User: The target is a DUF4375 domain-containing protein.

Target sequence: MKVILMNQQEFHMLDDEKLIWIYVELIIRKVRGKAPATKSQIIMQLTNGQRALFLFQVLYGHANNGIPQFFAQISYLADRLDIWSALKSGMKYFNDIEMLSLIEKMETVYAYYEVAQRREDRILLDELEKLYKERIPFTLKRIGSLIRSNPAEFTVSFDLISYEK

Starting minibinder: REERRRRILRKILEVFGRVIERVGPTNKPKALFIFYYYYYYYYGDDDDDEDDDTFAERLEEAALEALQ

Structure prediction before any mutation:
């Protein structure tokens, strides 16, 4: 029974994962190679959906390699750039209450892990990894469904005019 | 190569600090998002001959102008 359900989820996950990356990459392609003023103008004109996709990709692109690596990748931003609030705001946009709760738990463990650096932290990290692996397929499906039902909220649609060269 | 990336990222964080101090709280989330792009997705695709200080000045000017 497990085998058939995993195969269906793998197919749905691959479709949604590729869709999400395609939408993020379209924005990156429009920004890359432009002068800083043009990059900033494009970035400031992103929709809330597009911003939430970028924030999701920060989580997804780093947490799949394990929670310790995810914590390492965000450590430069955690104290100065409020990355935890940003990641949570992205999940609030997608109305993914369970992933939002998990990110809140990650934030709590991150604060403790940075201070204590103890062996007991490994048990907490293992639990976070388990919860993440269990939830992420549903998060991908939810985001993919939102993109498919409302593509205008996630498509880059600006006419970009360069004012600095 | 990794040393150059770390140096550029430090400059970006220094710029962000100055930009945040100059924008109001309404624009802080937007300013933060500009720097998330540079930190996670920037690959040094601007002018190759530009030194780090000139890049930092252009970035700061561009960010402040966009947040007007």
């Amino acid at each position: 029974m497990k085998v058939i359900l995993m195969n269906q989820q793998e197919f749905h996950m691959l479709d949604d994962e590729k869709l999400i990356w395609i939408y993020v990459e379209l924005i990156i392609r429009k920004v890359r190679g432009k002068a800083p003023a043009t990059k900033s103008q494009i970035i400031m004109q992103l929709t809330n959906g597009q911003r939430a996709l970028f924030l999701f990709q920060v989580l997804y692109g780093h947490a799949n390699n394990g929670i310790p690596q995810f914590f390492a990748q965000i450590s430069y931003l955690a104290d100065r750039l409020d990355i935890w609030s940003a990641l949570k705001s992205g999940m609030k946009y997608f109305n993914d209450i369970e992933m939002l709760s998990l990110i809140e738990k990650m934030e709590t463990v991150y604060a403790y892990y940075e201070v204590a650096q103890r062996r007991e932290d490994r048990i907490l990290l293992d639990e976070l990894e388990k919860l993440y692996k269990e939830r992420i397929p549903f998060t991908l499906k939810r985001i993919g469904s939102l993109i498919r039902s409302n593509p205008a909220e996630f498509t880059v649609s600006f006419d970009l005019i360069s004012y600095e060269k | 190569r990794e040393e150059r990336r770390r140096r550029i990222l430090r400059k970006i964080l220094e710029v962000f600090g100055r930009v945040i101090e100059r924008v109001g709280p309404t624009n802080k989330p937007k300013a933060l998002f500009i720097f998330y792009y540079y930190y996670y997705y920037y690959y040094g695709d601007d002018d190759d001959d530009e030194d780090d200080d000139t890049f930092a000045e252009r970035l700061e000017e561009a960010a402040l102008e966009a947040l007007q």

Every structure and binding outcome discussed here is a computational prediction, not a measurement.

The first design makes K30F, L32F, F33Y and I34K in binder helix 2. Originally, Lys30 touches target Met44, Leu32 meets target Leu81, and Ile34 lies against target Ile43 and Met44. Binder Phe33 sits among target Ile43, Leu46, Arg51, Phe54 and Leu55. Is the target predicted to be bound less tightly?

Advisor: Yes, far less tightly, and no reliable pose emerges. Adding a hydroxyl and a charge to a largely hydrophobic contact may be costly, but no single mutation can be blamed. The starting design remains the template.

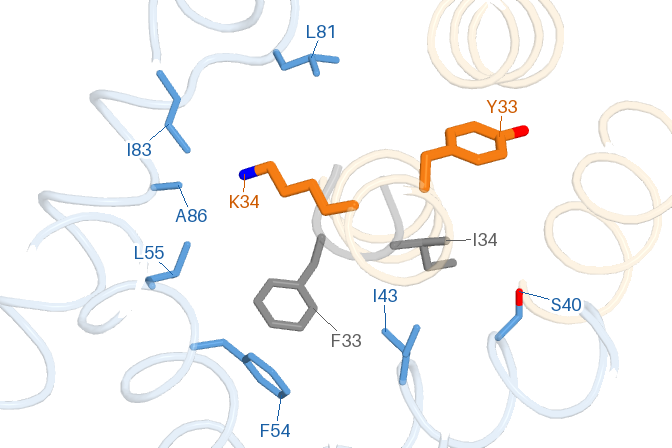
F33Y and I34K overlaid on the earlier pose near target Ile43, Phe54 and Leu55, with old side chains gray, new ones orange and target residues blue. Only one of the repeated predictions is pictured each time, with dashes for its possible hydrogen bonds; a bond that most other predictions lack is treated as absent in the text.

User: Arg58 in binder helix 3 rests on target Pro36. For predicted binding, is R58Y an upgrade or a downgrade?

Advisor: A downgrade, with no dependable placement of the binder. Arginine's flexible chain may fit against the proline better than a rigid ring does.

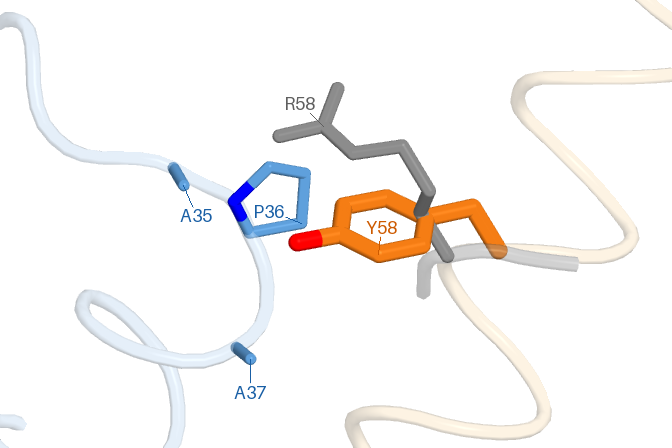
R58Y beside target Ala35, Pro36 and Ala37.

User: Next come F33W, Y37R, D46S and A62P. Besides Phe33, these replace binder Tyr37, which touches target Val31, Lys39 and Ile43; Asp46, salt-bridged to target Lys39; and Ala62, against target Pro36 and Ala37. What do they do to the complex's predicted strength?

Advisor: They weaken it greatly and leave the pose uncertain. Tryptophan may crowd its site, arginine may bury a charge, and proline may disrupt helix 3, but these effects cannot be separated.

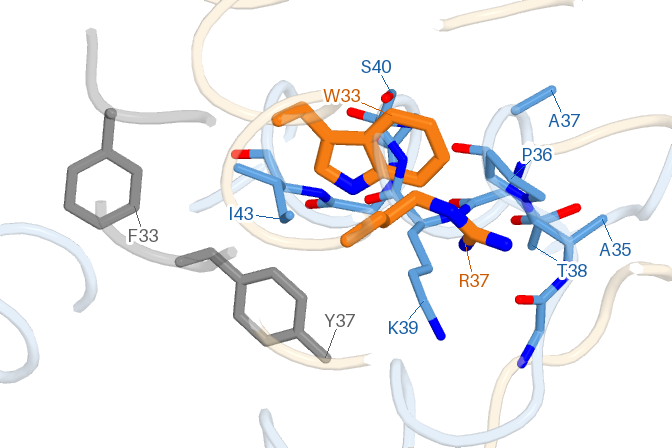
F33W and Y37R overlaid on the earlier pose, with target Lys34 through Ile43.

User: D46E lengthens the binder loop residue that pairs with target Lys39. Should we expect looser binding?

Advisor: No, predicted binding is about equally tight. Glu46 only grazes target Lys39, which suggests the salt bridge is dispensable. The template keeps Asp46.

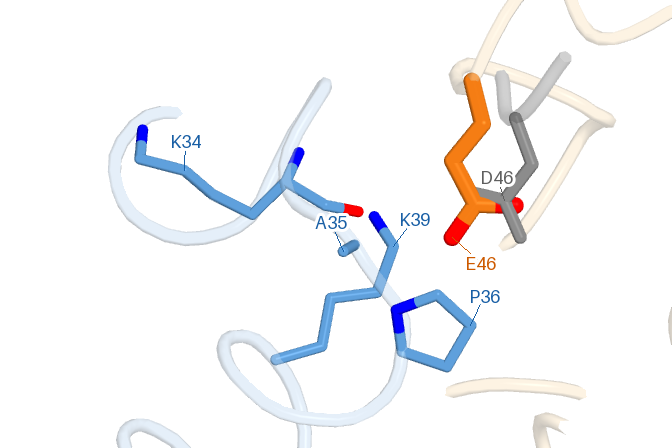
D46E near target Pro36 and Lys39.

User: Is D46Y, replacing that same aspartate, a predicted upgrade or downgrade?

Advisor: A downgrade, without a trustworthy pose. Since glutamate is tolerated, this loop position may prefer a negative charge or accommodate a bulky ring poorly.

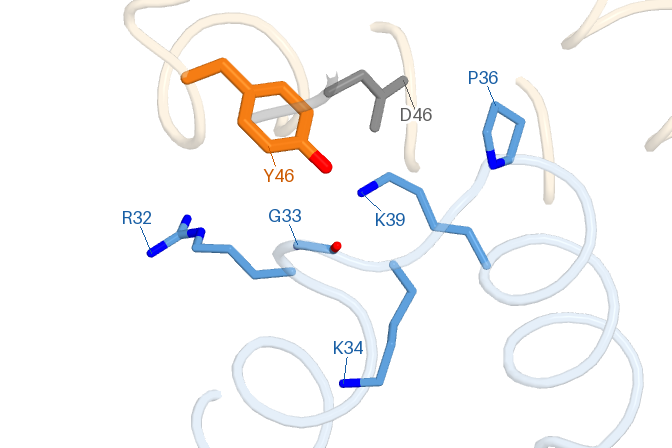
D46Y overlaid on the earlier pose near target Arg32, Gly33 and Lys39.

User: Tyr40 in binder helix 2 contacts target Val58, His62 and Leu77. What does Y40F do to the modelled strength of the complex?

Advisor: It strengthens it. Phe40 keeps those neighbors, so this mostly nonpolar site probably prefers a ring without a hydroxyl, which is costly to strip of water. Elsewhere, binder Lys28 gains a salt bridge to target Asp82, while some packing against target Lys39 is lost. This becomes the template.

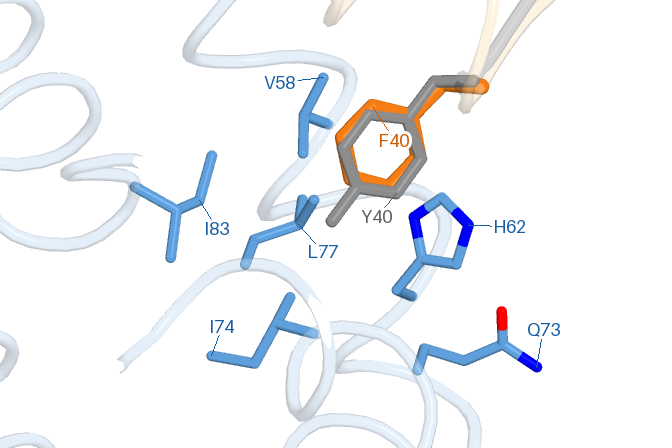
Y40F among target Val58, His62 and Leu77.

User: Now I34L and Y43D. Ile34 in binder helix 2 touches target Met44, while the binder's loop residue Tyr43 has no lasting contact. Is the target expected to be held less tightly?

Advisor: No, more tightly. Leu34 reaches target Ser40, Ile43 and Met44, and Asp43 brushes target Arg32. Binder Tyr38 gains hydrogen bonds to target Ser40 and the backbone of target Pro36, though binder Lys28 loses its salt bridge. Leucine's shape may fit better, but either mutation could be responsible. Both join the template.

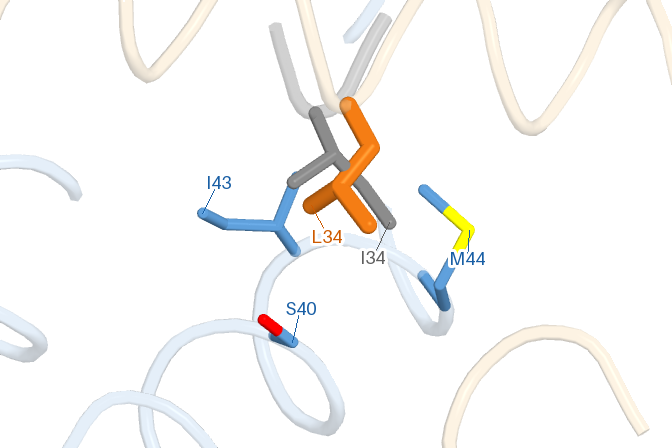
I34L with target Ser40, Ile43 and Met44.

User: Binder Tyr38 makes those hydrogen bonds and leans on target Lys39, and Leu59 in helix 3 skims target Pro36. For computed binding, is Y38I with L59N an upgrade or a downgrade?

Advisor: A downgrade. Asn59 settles against target Pro36, but Ile38 makes no consistent contact. Losing the tyrosine's interactions with nothing in their place may explain it, as may asparagine's poor fit in helices.

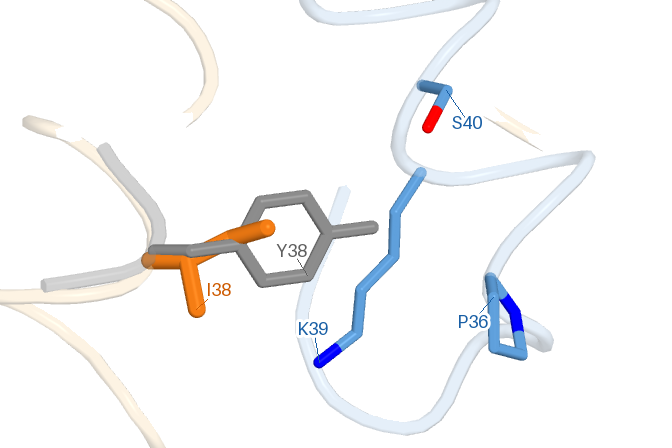
Y38I near target Pro36, Lys39 and Ser40.

User: Binder Phe40 lies against target Val58, His62 and Leu77, and Ala66 in helix 3 against target Ser40 and Gln41. What do F40V and A66L do to predicted affinity?

Advisor: They weaken it. Leu66 adds contact with target Met44, but Val40 loses its steady hold on the target. Valine is probably too short to fill the ring's space, though neither mutation is tested alone.

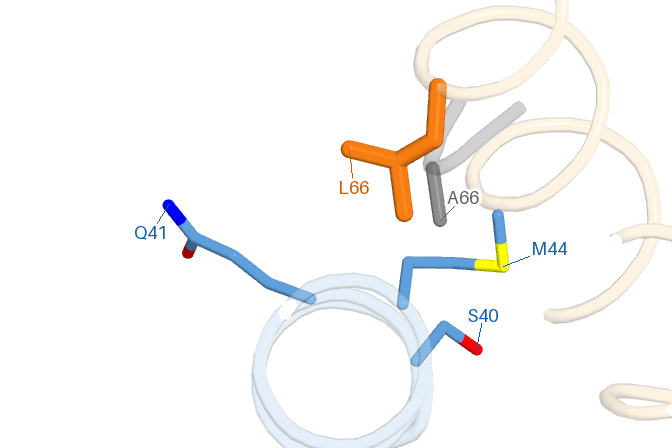
A66L beside target Ser40, Gln41 and Met44.

User: V23L changes a binder loop residue with no stable target contact, and F40Y restores the hydroxyl near target His62. Is binding predicted to be less tight?

Advisor: Yes, less tight. Leu23 still finds no partner, Tyr40 keeps the ring's contacts, and binder Tyr36 loses its hydrogen bond to the backbone of target Leu81. Given the earlier Y40F result, the hydroxyl is the likely cause.

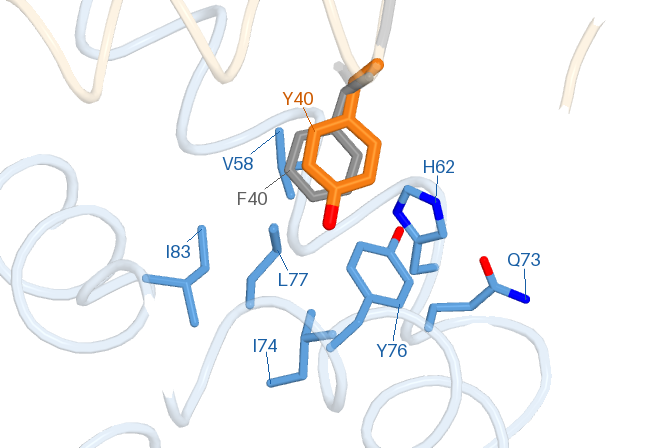
F40Y among target Val58, His62 and Leu77.

User: Tyr37 in binder helix 2 now touches target Val31, Ile43 and Phe54. Is Y37L an upgrade or a downgrade in the predictions?

Advisor: A large downgrade. Leu37 retains target Ile43 and Phe54 but misses Val31, and binder Tyr36 again loses its bond to target Leu81. Leaving target Val31 uncovered, with no other side chain taking over, may contribute.

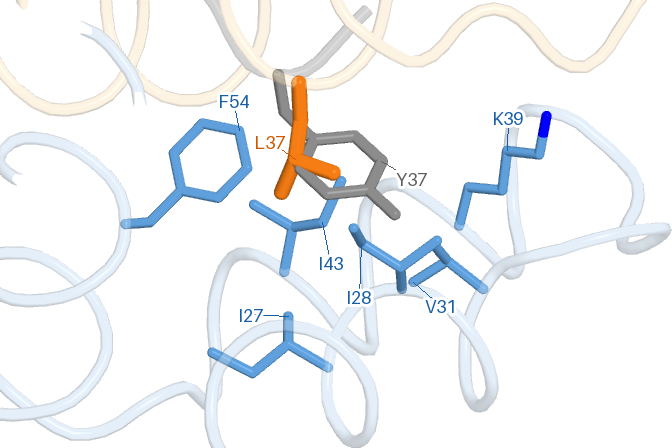
Y37L near target Val31, Ile43 and Phe54.

User: The next design combines K30E, R58A, A63S and E65S. In the binder, Lys30 just reaches target Met44, Arg58 rests on target Pro36, Ala63 skims target Ser40, and Glu65 has no regular contact. What happens to the modelled strength of the complex?

Advisor: It weakens, and the pose shifts. Glu30 lies against target Ile43 and Met44 and forms a salt bridge with target Arg51, while binder Thr26 and Asn27 gain hydrogen bonds to the target. However, Ala58 hardly reaches target Pro36, and neither serine adds a contact. Binder Phe33 loses target Arg51 and Leu55, and binder Leu34 loses target Ser40. The new polar contacts may not repay this lost packing.

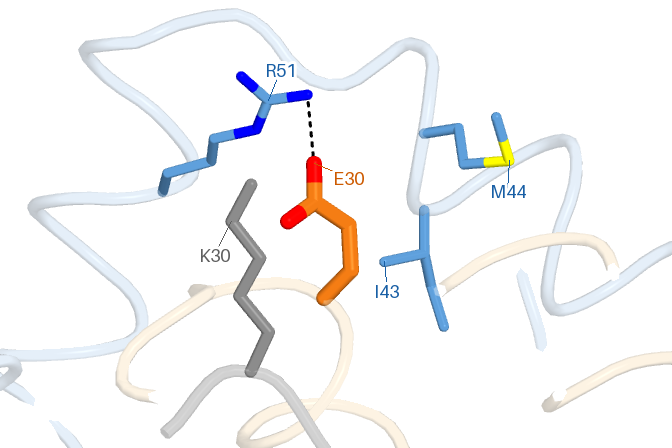
K30E near target Ile43, Met44 and Arg51, with the old binder overlaid on the new pose.

User: Consider I20R, L34I, Y37F and A63S. Binder Ile20 in helix 1 grazes target Leu81, and Ala63 in helix 3 grazes target Ser40. Leu34 covers target Ser40, Ile43 and Met44, and Tyr37 covers target Val31, Ile43 and Phe54. Do the predictions show a looser hold?

Advisor: Yes, looser. Arg20 hydrogen-bonds to the backbone of target Arg80, and Ser63 stays marginal. Phe37 trades target Val31 for Ile27 and Ile28, while Ile34 keeps only target Met44. The reduced coverage of target Val31 and Ser40 is a plausible cause, though no mutation is isolated.

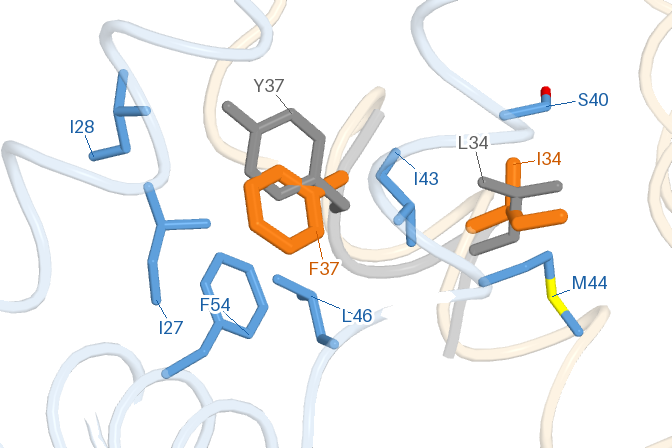
Y37F and L34I near target Ile27, Ile28, Ile43, Met44 and Phe54.

User: Tyr36 in binder helix 2 hydrogen-bonds to the backbone of target Leu81 and Asp82 and touches target Ile83 and Ala86. For predicted binding, is Y36L an upgrade or a downgrade?

Advisor: An upgrade. Leu36 gives up the hydrogen bonds and nestles against target Leu81 and Ile83. In binder helix 1, Leu13 now meets target Leu77 and Arg80, and Phe16 meets target Leu81, while binder Phe35 loses both of those target leucines. The smaller, nonpolar side chain may suit this patch and let helix 1 come closer. This is the new template.

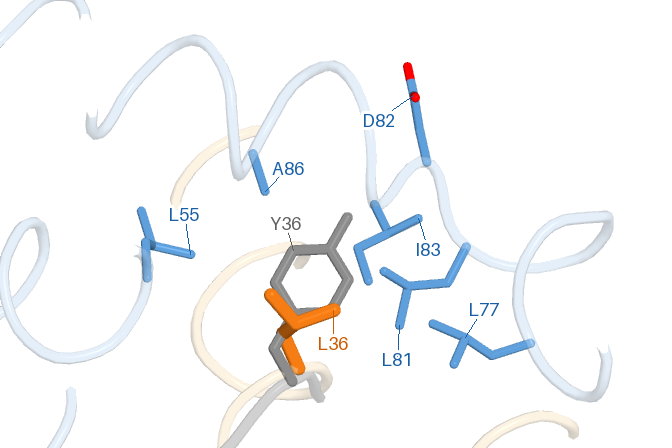
Y36L near target Leu81, Asp82, Ile83 and Ala86.

User: Tyr41 in binder helix 2 lies against target Ile28 and Phe54. What does Y41L do to the computed strength of the complex?

Advisor: It weakens it. Leu41 touches the same target residues, so the contacts do not explain the loss.

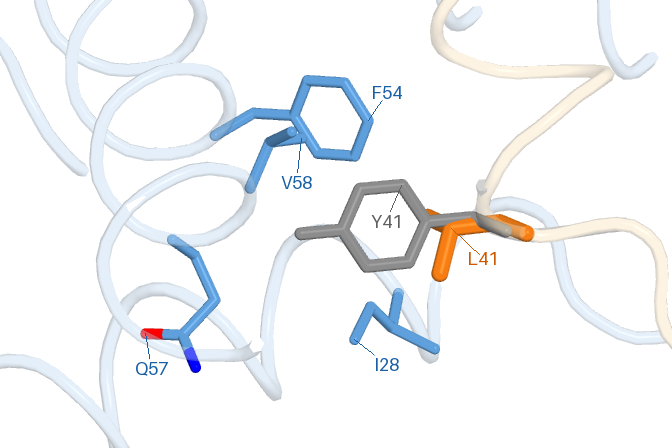
Y41L beside target Ile28 and Phe54.

User: Now Y41L comes with Y37A, Y38L and F55Y. In the template, Tyr41 meets target Ile28 and Phe54, Tyr37 meets target Val31, Ile43 and Phe54, and Tyr38 engages target Pro36, Lys39 and Ser40. Phe55 in binder helix 3 has no persistent contact. Is the target predicted to be bound less tightly?

Advisor: No, more tightly. Ala37 keeps target Ile43 and Phe54, Leu38 lies against target Lys39 and Ile43, and Tyr55 reaches target Pro36. Leu41 now covers target Val31 as well as Ile28 and Phe54, and its backbone hydrogen-bonds to target Lys39. Since Y41L alone is unfavorable, its neighbors evidently matter: the small Ala37 may make room for Leu41 to take over target Val31. No single mutation can be credited, and all four are kept.

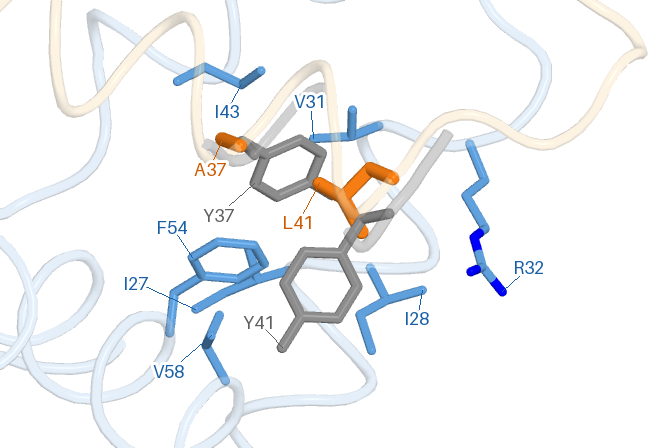
Y41L and Y37A among target Ile28, Val31, Ile43 and Phe54.

User: Which design is best overall?

Advisor: That last one, carrying I34L, Y36L, Y37A, Y38L, Y40F, Y41L, Y43D and F55Y. It is predicted to bind far better than the starting design, with a confidently modelled interface.

Final sequence: REERRRRILRKILEVFGRVIERVGPTNKPKALFLFLALYFLYDGDDDDDEDDDTYAERLEEAALEALQ

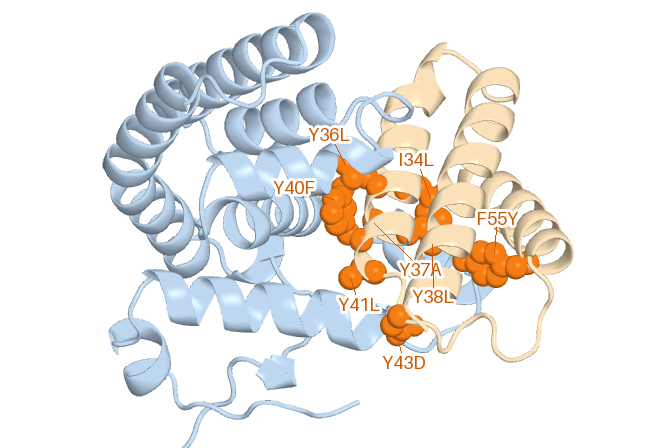
The whole final complex, with the target pale blue, the binder pale orange and side chains that differ from the start as orange spheres.

User: What does this target want from a binder?

Advisor: The predictions favor a hydrophobic face on binder helix 2. Phe33 sits among target Ile43, Leu46, Arg51, Phe54 and Leu55, and Phe40 supplies a ring without a hydroxyl to target Val58, His62, Leu77 and Ile83. Leucines at binder positions 32 and 36 cover the patch around target Leu81, and those at 34 and 38 cover the one around target Ile43. Ala37 and Leu41 are favored in combination with Leu38 and Tyr55.

Around this core, binder Leu13 and Phe16 rest on target Arg80 and Leu81, the binder's acidic Asp43 and Asp46 pair with target Lys39, and binder Tyr55, Arg58 and Ala62 surround target Pro36.

The predictions disfavor tyrosine at binder positions 40, 46 and 58, and a lone change to leucine at 37 or 41. Designs that shrink Phe40, replace Phe33 or put a positive charge at 34 or 37 also fare worse, though always alongside other mutations. Overall, well-fitted nonpolar packing appears to count for more here than extra hydrogen bonds or salt bridges.